# Side-chain swaps in a nanobody designed against CutA

The target was the bacterial divalent-cation tolerance protein CutA.

Target sequence: MTVAAADVRIVLSTAGSREEAERIAHTLVEERLAACVNLAPGLTSIYRWQEKIESAEEVLLLIKTSARHLENLEAALKRLHSYEVPELLILRVESGSREYLDWLAGCLRPGI

Starting nanobody (numbered sequentially, not by an antibody scheme): QVQLQESGGGLVQAGGSLRLSCAASGSSISGLTAGWYRQAPGKQRELVAAIKTDGSAVYANSVKGRFTISRDNAANTVYLQMNSLKPEDTAVYYCNVGPWFAHADAGSYWGQGTQVTVSS

In silico complex, binder last:
Amino acid sequence: MTVAAADVRIVLSTAGSREEAERIAHTLVEERLAACVNLAPGLTSIYRWQEKIESAEEVLLLIKTSARHLENLEAALKRLHSYEVPELLILRVESGSREYLDWLAGCLRPGI
Amino acid sequence: QVQLQESGGGLVQAGGSLRLSCAASGSSISGLTAGWYRQAPGKQRELVAAIKTDGSAVYANSVKGRFTISRDNAANTVYLQMNSLKPEDTAVYYCNVGPWFAHADAGSYWGQGTQVTVSS
């Protein structure tokens, strides 16, 4: 079964370490909630916390999934993540190659 | 404003157990996430376990099934039960508590650390 690009989602999250990011990514793929998770180290996050500008070294998780898997993905991410309120931003995909989208669909949990 | 004191470290044979305690003073930690980190010589500090405000816990893969994090809010204390210890668990263990919102270590407090040494 193929998945139209409009059904595909990219979910952005961050983790405080490579080990945590890898643990989360492995589990999401093993549970078929994500087709792929890209990990991008070298992220410096600059943000305001209680009237101060702080920074942290983090790892970006770029999660490829589908709209119908989002509810379960969000629940899994919250369960797996050490942060109380992890970053969870959802992006729509305008288009993609047919072959890649078919592969993505085949990676995800059937029957959702 | 919060001060943390770790205890319970020491020397133990492989396969043994230790229980680490992190006693907090100054303010209640019941509304904060708590975690245990460890740092072995020549390695970066790594998160071992965290317990969130709702009581749920996460663990590093290297310790799953062997370590258990818990908290006693009435005692203002966080615990790490370490079973089936291995030489690679040898490290200084640090307690950290804080809000742990969307970014690493935001507004958190650190203990001074306690040494755990596991001999073969």

Nothing was measured: all structures and effects on binding were computed predictions.

## CDR3 and the contacts around target Glu84

The first variant combined His103→Lys and Gly107→Leu in the binder's third recognition loop, CDR3, and the prediction was much worse binding. His103 had rested against target Tyr47 and hydrogen-bonded to target Glu58, while Gly107 grazed target Trp49 and Glu54. The variant could not be placed reliably, so neither swap could be singled out. The starting design remained the baseline, which only an improved variant could replace.

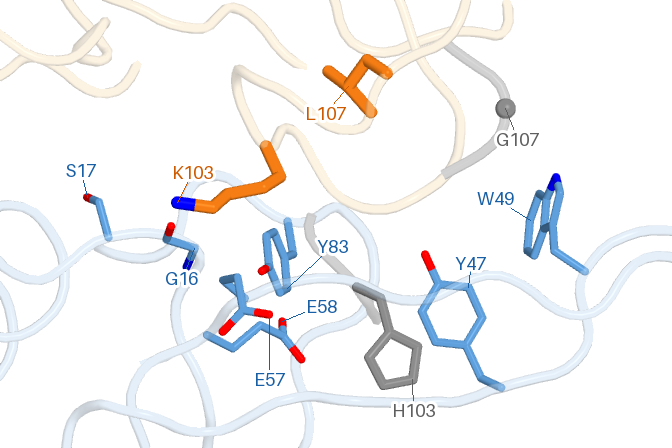
His103→Lys and Gly107→Leu, laid onto the earlier pose near target Tyr47, Trp49 and Glu58, with old side chains gray, new ones orange and target residues blue. In every panel, a dashed line is a polar contact in that particular model; only those that persist from model to model count as bonds in the text.

The Ala104→Ser variant was predicted to keep roughly the baseline's affinity. Ala104 in CDR3 had lain against target Tyr83 and bonded to it through the backbone, whereas serine only brushed it. A new contact between binder His103 and target Glu58 may have compensated.

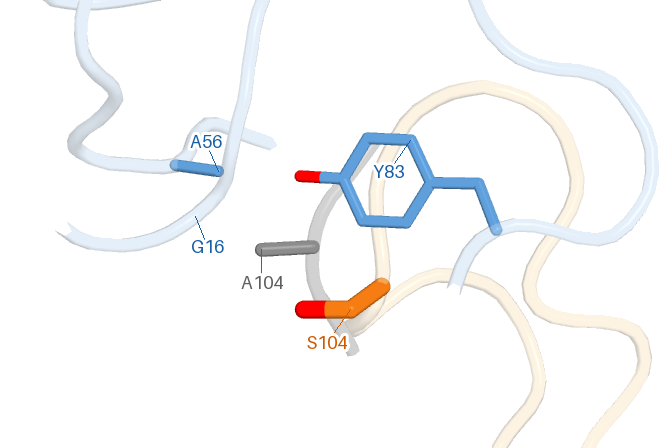
Ala104→Ser near target Gly16, Ala56 and Tyr83.

The modelled affinity conferred by Thr33→Ile in CDR1 and Val58→Ala in CDR2 trailed the baseline's by a wide margin. Thr33 had hydrogen-bonded to target Glu84, and Val58 had nestled against target Leu80 and Ser82. No dependable pose emerged, but isoleucine lacks a hydroxyl and alanine offers less nonpolar surface, so either could have contributed.

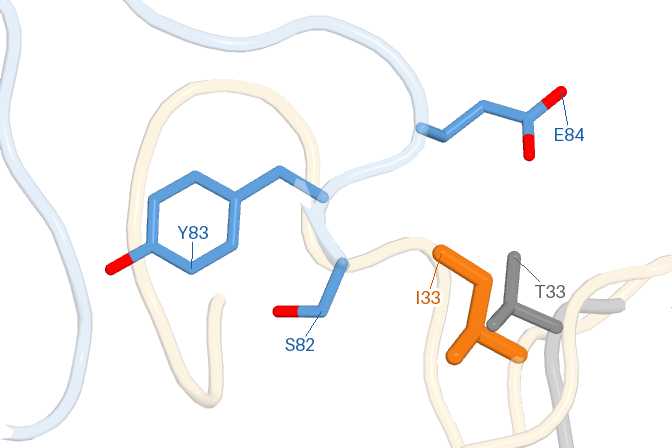
Thr33→Ile beside target Ser82, Tyr83 and Glu84.

For the Phe101→Ala variant, predicted affinity stayed about level. The CDR3 ring had leaned on target Trp49 and Val85, while alanine only skimmed target residues 83–86. Binder Val58 lost contact with target Leu80, and binder His103 settled against target Glu58. Despite its hydrophobic contacts, the ring appeared dispensable in this setting.

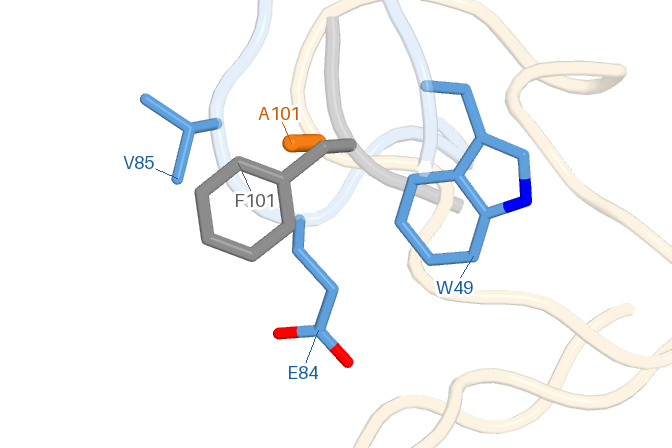
Phe101→Ala with target Trp49, Glu84 and Val85.

For Thr33→Asp with Ala102→Val, the prediction was much weaker binding, and no trustworthy pose was found. Aspartate would put a negative charge where Thr33 had bonded to the likewise negative target Glu84. In CDR3, Ala102 had only light contacts, including target Tyr83 and Val85, and branched valine might have crowded them.

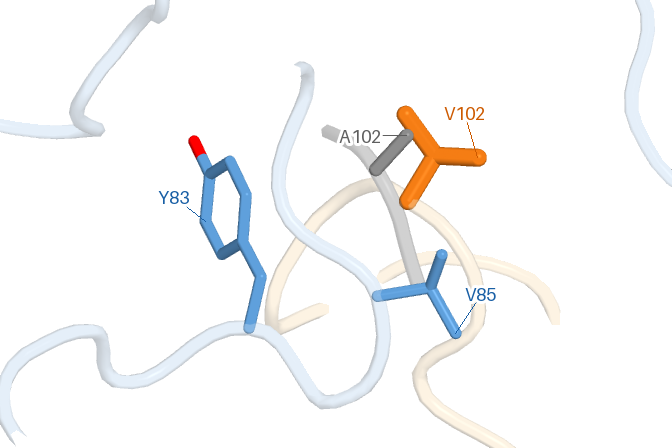
Ala102→Val near target Tyr83 and Val85.

The variant carrying Pro99→Met and Gly107→Phe was predicted to lose affinity. Pro99 had sat against target Trp49, which Gly107 also skimmed. With no reliable pose, the cause remained open, although replacing a rigid proline and a flexible glycine could have reshaped CDR3.

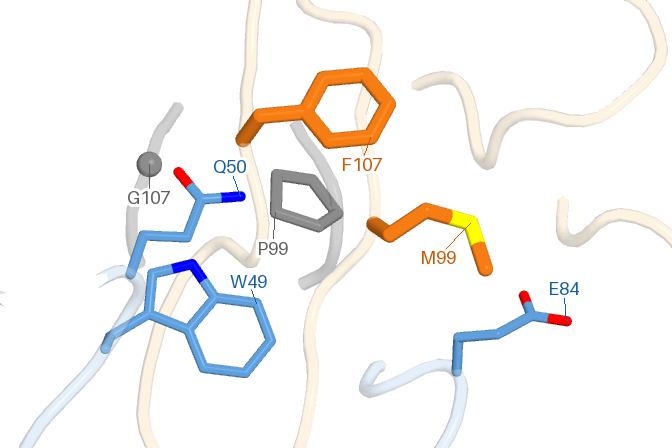
Pro99→Met and Gly107→Phe with target Trp49, Gln50 and Glu84.

The computed affinity with Thr33→Asn and Ala50→Thr lay far below the baseline's. Thr33 had bonded to target Glu84, and Ala50 in CDR2 had just reached target Ser82. The variant's placement was uncertain, but both replacements were larger, suggesting limited room along this target loop.

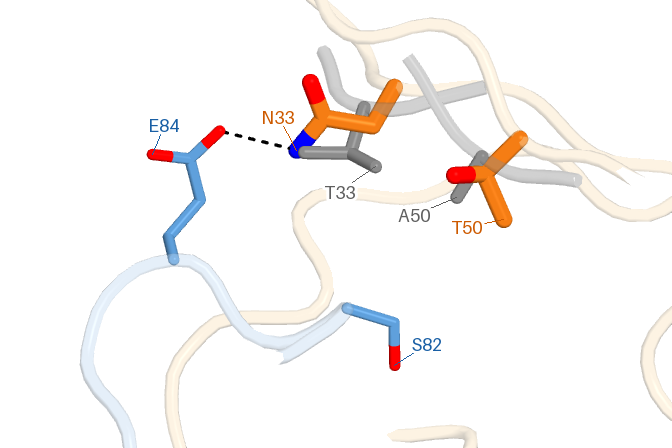
Thr33→Asn and Ala50→Thr beside target Ser82 and Glu84.

For the variant pairing Thr33→Ser with Trp100→Arg, predicted affinity rose. Ser33 stayed against target Glu84, though without the hydrogen bond. In CDR3, Arg100 gave up tryptophan's contact with target Ser82 but kept the backbone-to-backbone bond with Glu84, and binder His103 added contact with target Glu58. A positive charge near Glu84 or a smaller residue at position 33 might have helped. Both swaps entered the baseline.

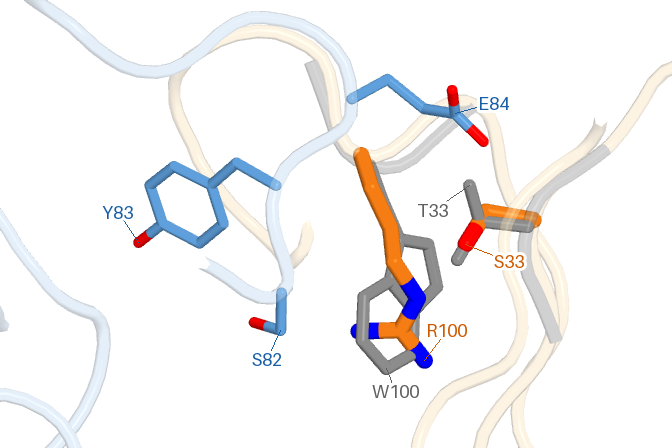
Trp100→Arg and Thr33→Ser around target Ser82, Tyr83 and Glu84.

## CDR2 at the target helices and CDR3 at the strands

For Ser56→Asn, the prediction was better binding. Ser56 in CDR2 had made no consistent contact, whereas asparagine hydrogen-bonded to the backbone of target Arg79, a helix residue. The longer amide side chain probably spanned a gap that serine could not. Asn56 was carried forward.

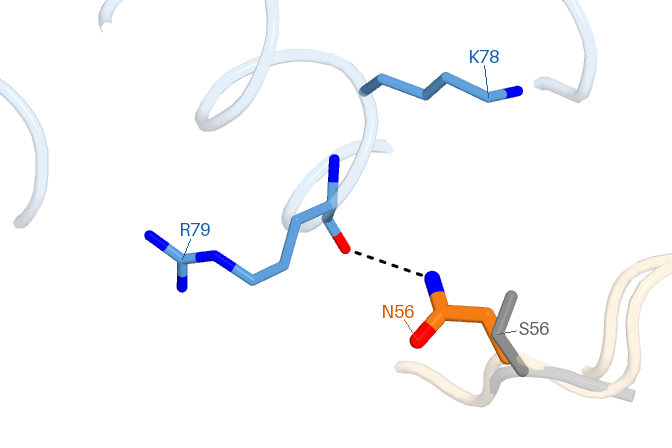
Ser56→Asn next to target Lys78 and Arg79.

The variant with Thr53→Tyr and Val58→Phe, both in CDR2, was expected to lose a great deal of affinity. Tyr53 kept the backbone bond to target Glu84 but lost threonine's side-chain bond, while Phe58 touched target His81 as well as Leu80 and Ser82. Binder Tyr59 and Asn61 let go of target Arg23, even as binder Lys52 and Asn61 formed other bonds. The two bulky rings may have displaced this face of the nanobody.

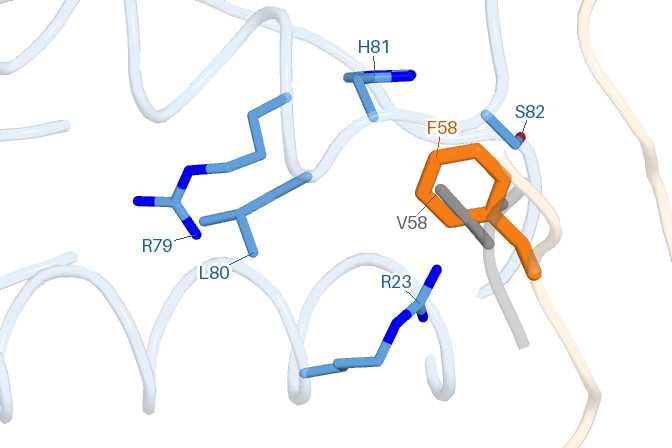
Val58→Phe among target Arg23, Leu80, His81 and Ser82.

The predicted affinity conferred by His103→Lys and Ala104→Thr trailed the baseline's. Lys103 touched target Ser45, Tyr47, Glu58 and Tyr83 but lacked histidine's hydrogen bond to Glu58. Thr104 left target Tyr83 for Tyr47 and Trp49 and bonded to target Glu54. These new CDR3 contacts apparently did not repay the lost ones, and lysine formed no salt bridge despite the nearby acid.

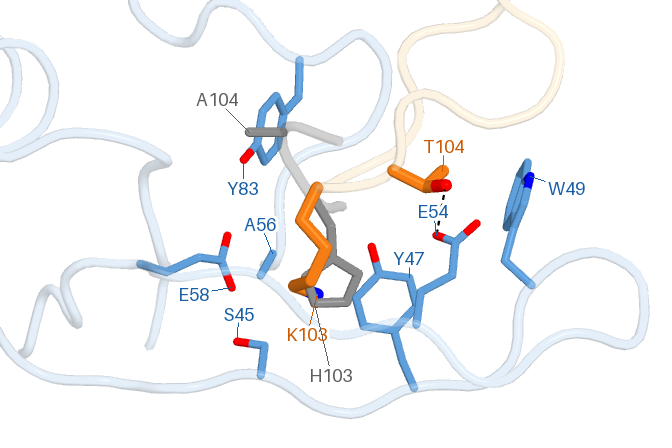
His103→Lys and Ala104→Thr with target Tyr47, Trp49, Glu54, Glu58 and Tyr83.

For Tyr59→Thr with Ala106→Met, computed affinity was essentially unchanged. Position 59 in CDR2 lost its backbone bond to target Arg23, while Met106 in CDR3 met target Tyr47 and Trp49 as alanine had. The backbone bond with target Val85 passed from binder Ala102 to Phe101, and binder Gly107 gained one to target Glu54. Gains and losses may have cancelled.

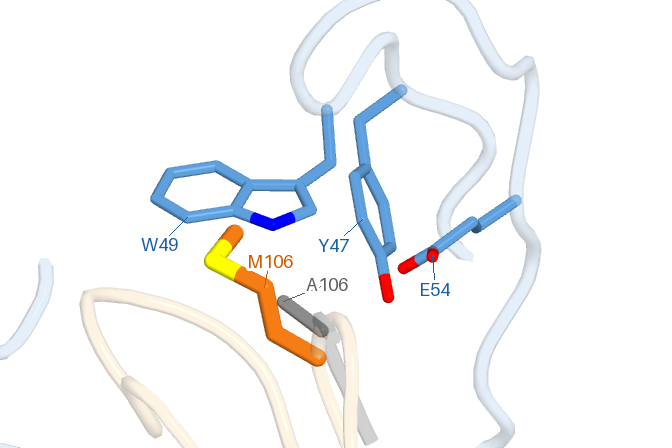
Ala106→Met near target Tyr47, Trp49 and Glu54.

The forecast for Lys52→Arg in CDR2 was weaker binding. Arginine reproduced lysine's hydrogen bonds to the backbone of target Lys78 and His81 and its contact with target Glu84. Elsewhere, binder Val58 lost target Leu80 and binder Gly107 bonded to target Glu54. The contacts did not clearly explain the decline, though the broader guanidinium group may have fitted less well.

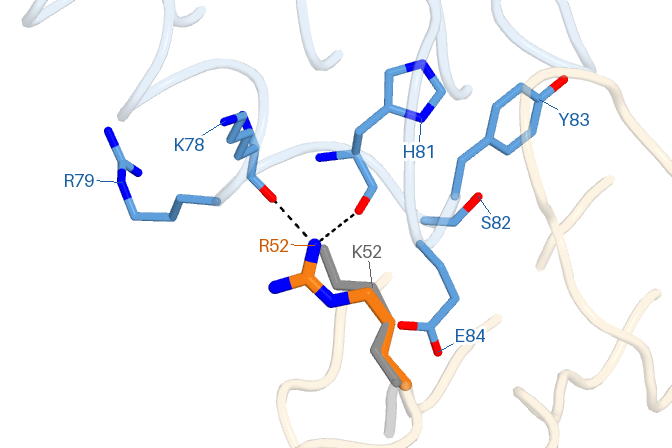
Lys52→Arg with target Lys78, His81 and Glu84.

The variant combining Pro99→Asn and Gly107→Tyr was predicted to lose affinity. Asn99 gave up proline's contact with target Trp49 and only grazed target Glu84. Tyr107 hydrogen-bonded to target Gln50, and binder Arg100 gained contacts with target Tyr83 and Val85. As with the earlier swaps at this pair, the Trp49 contact or the original loop shape may have mattered more than anything added.

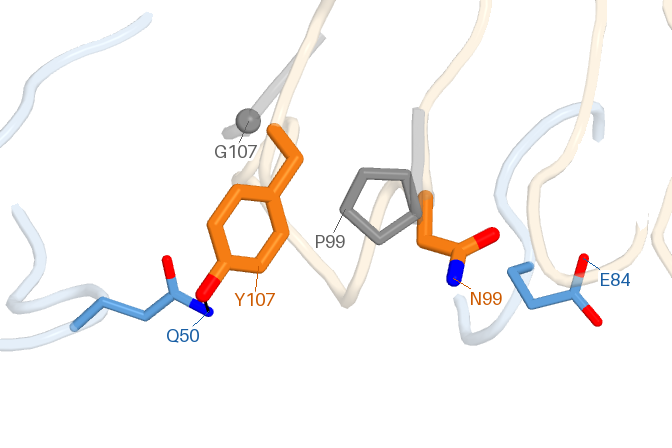
Gly107→Tyr and Pro99→Asn near target Gln50 and Glu84, with the old binder laid onto the new pose.

## The middle of CDR3 and the edge of CDR2

The modelled affinity conferred by Asp105→Lys roughly equalled the baseline's. Aspartate had scarcely reached target Tyr47, and Lys105 bonded to that residue through its backbone. The reversed charge seemed to find no partner, and the baseline was left unchanged.

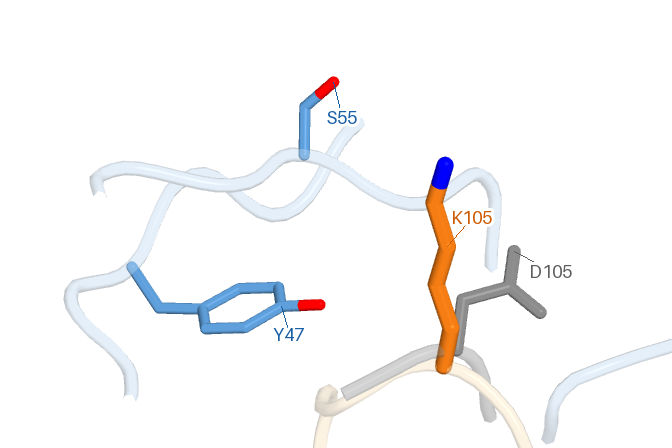
Asp105→Lys near target Tyr47 and Ser55.

For the variant joining Ala104→Arg to Asp105→Lys, predicted affinity rose. Arg104 left target Tyr83, lay against target Tyr47 and Trp49, and formed a salt bridge with target Glu54, a setting suited to its flat, positive end group. Lys105 took over contact with Tyr83 and hydrogen-bonded to the backbone of target Gly16 and Glu57. Binder residues 100–102 also gained contacts. Because Lys105 alone had been neutral, the gain appeared to need Arg104, either by itself or in partnership with the lysine. Both were carried forward.

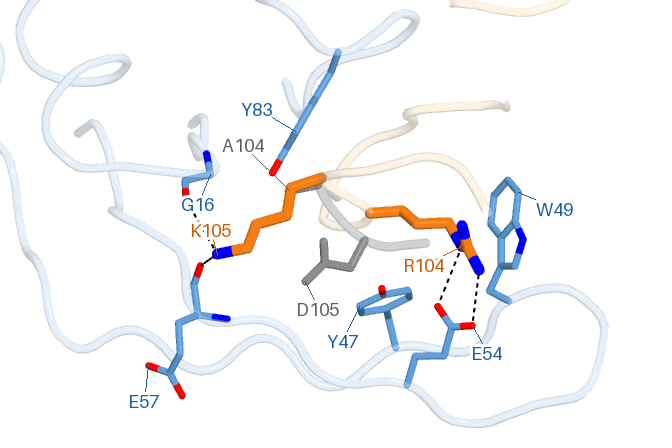
Ala104→Arg and Asp105→Lys among target Gly16, Tyr47, Trp49, Glu54, Glu57 and Tyr83.

For Val58→Ser with Tyr59→Lys, the prediction was poorer binding. Lys59 preserved the backbone bond to target Arg23, but Ser58 only brushed target Leu80 and Ser82, where valine had fitted closely. Binder Lys105 lost target Tyr83, while binder Arg100 gained bonds to Ser82. Loss of valine's nonpolar contact was a plausible cause, though it was not tested alone.

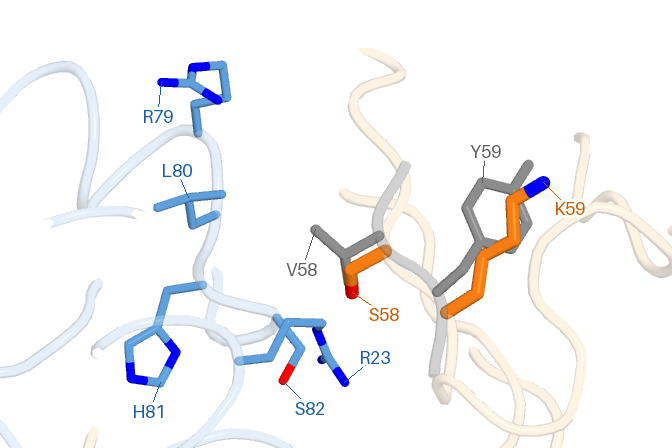
Val58→Ser and Tyr59→Lys with target Arg23, Leu80 and Ser82.

The variant bearing Ala102→Lys and His103→Asn was predicted to lose affinity sharply. Lys102 formed salt bridges with target Glu58 and Glu87 but lost alanine's backbone bond with target Val85. His103 had hydrogen-bonded to both glutamates, whereas Asn103 turned to target Gly16, Glu57 and Tyr83, and binder Lys105 lost its bond to Gly16. The new charge pairs apparently could not offset this rearrangement of CDR3.

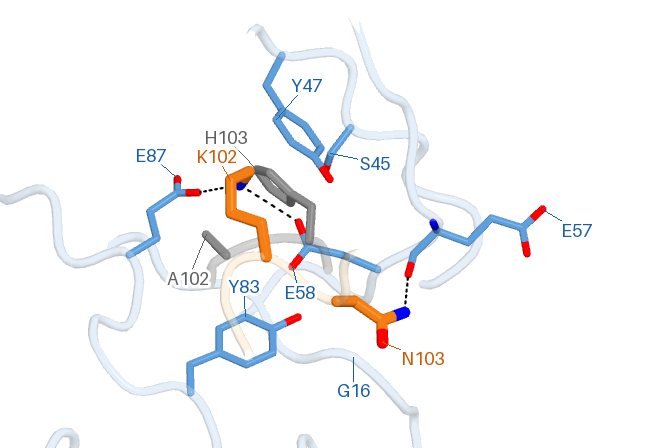
His103→Asn and Ala102→Lys near target Gly16, Glu58, Tyr83 and Glu87, with the old binder laid onto the new pose.

The computed affinity conferred by Lys105→Tyr fell short of the baseline's. Tyrosine lost lysine's bonds to the backbone of target Gly16 and Glu57, making only glancing contact with Gly16 and Tyr83. Binder Ala102 also slipped away from target Pro86 and Glu87. A flexible chain ending in an amine probably suited those backbone carbonyls better than a rigid ring.

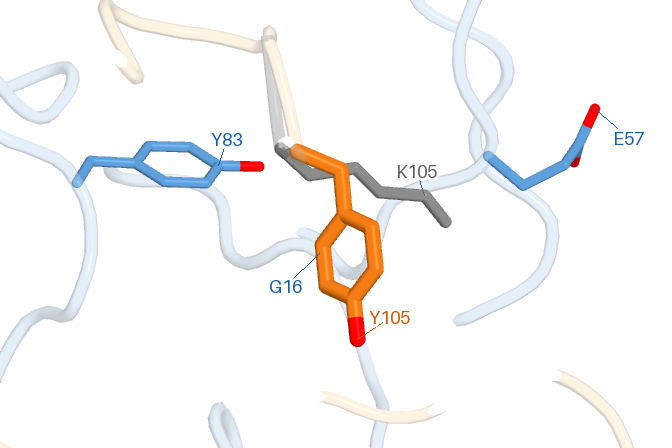
Lys105→Tyr beside target Gly16, Glu57 and Tyr83.

## The whole interface

The best design carried Thr33→Ser, Ser56→Asn, Trp100→Arg, Ala104→Arg and Asp105→Lys. It was predicted to bind far better than the starting nanobody, with moderate confidence in the modelled interface.

Final sequence: QVQLQESGGGLVQAGGSLRLSCAASGSSISGLSAGWYRQAPGKQRELVAAIKTDGNAVYANSVKGRFTISRDNAANTVYLQMNSLKPEDTAVYYCNVGPRFAHRKAGSYWGQGTQVTVSS

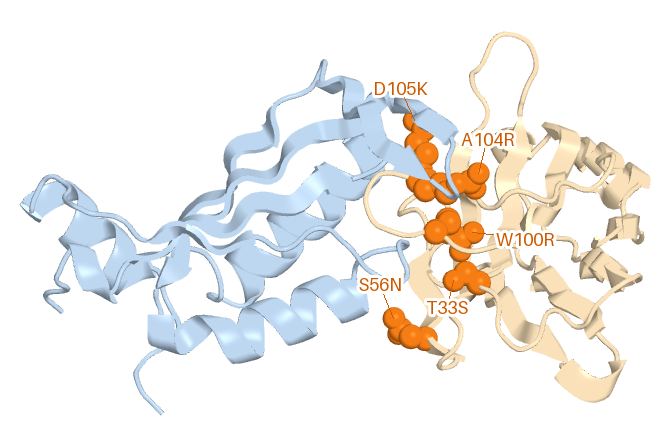
The whole final complex, with the target pale blue, the binder pale orange and side chains that differ from the start as orange spheres.

The predictions favored a binder that surrounded target Glu84 with hydrogen bonds, from small hydroxyl residues at 33 and 53 (Ser33 made this bond in the final model) and from the backbone of Arg100. In CDR2, they favored Lys52 and Asn56 as donors to the target backbone, and a medium-sized nonpolar Val58 against target Leu80. In CDR3, they favored a small Ala102 along target Val85, His103 between target Glu58 and Glu87, Arg104 across target Tyr47, Trp49 and Glu54, and an accompanying Lys105 reaching target Gly16 and Glu57.

The predictions argued against arginine at binder position 52 and tyrosine at 105. On the less direct evidence of paired swaps, they also disfavored bulkier or acidic residues at 33, aromatic rings at 53 and 58, a smaller residue at 58, and replacing Pro99, Ala102, His103 or Gly107.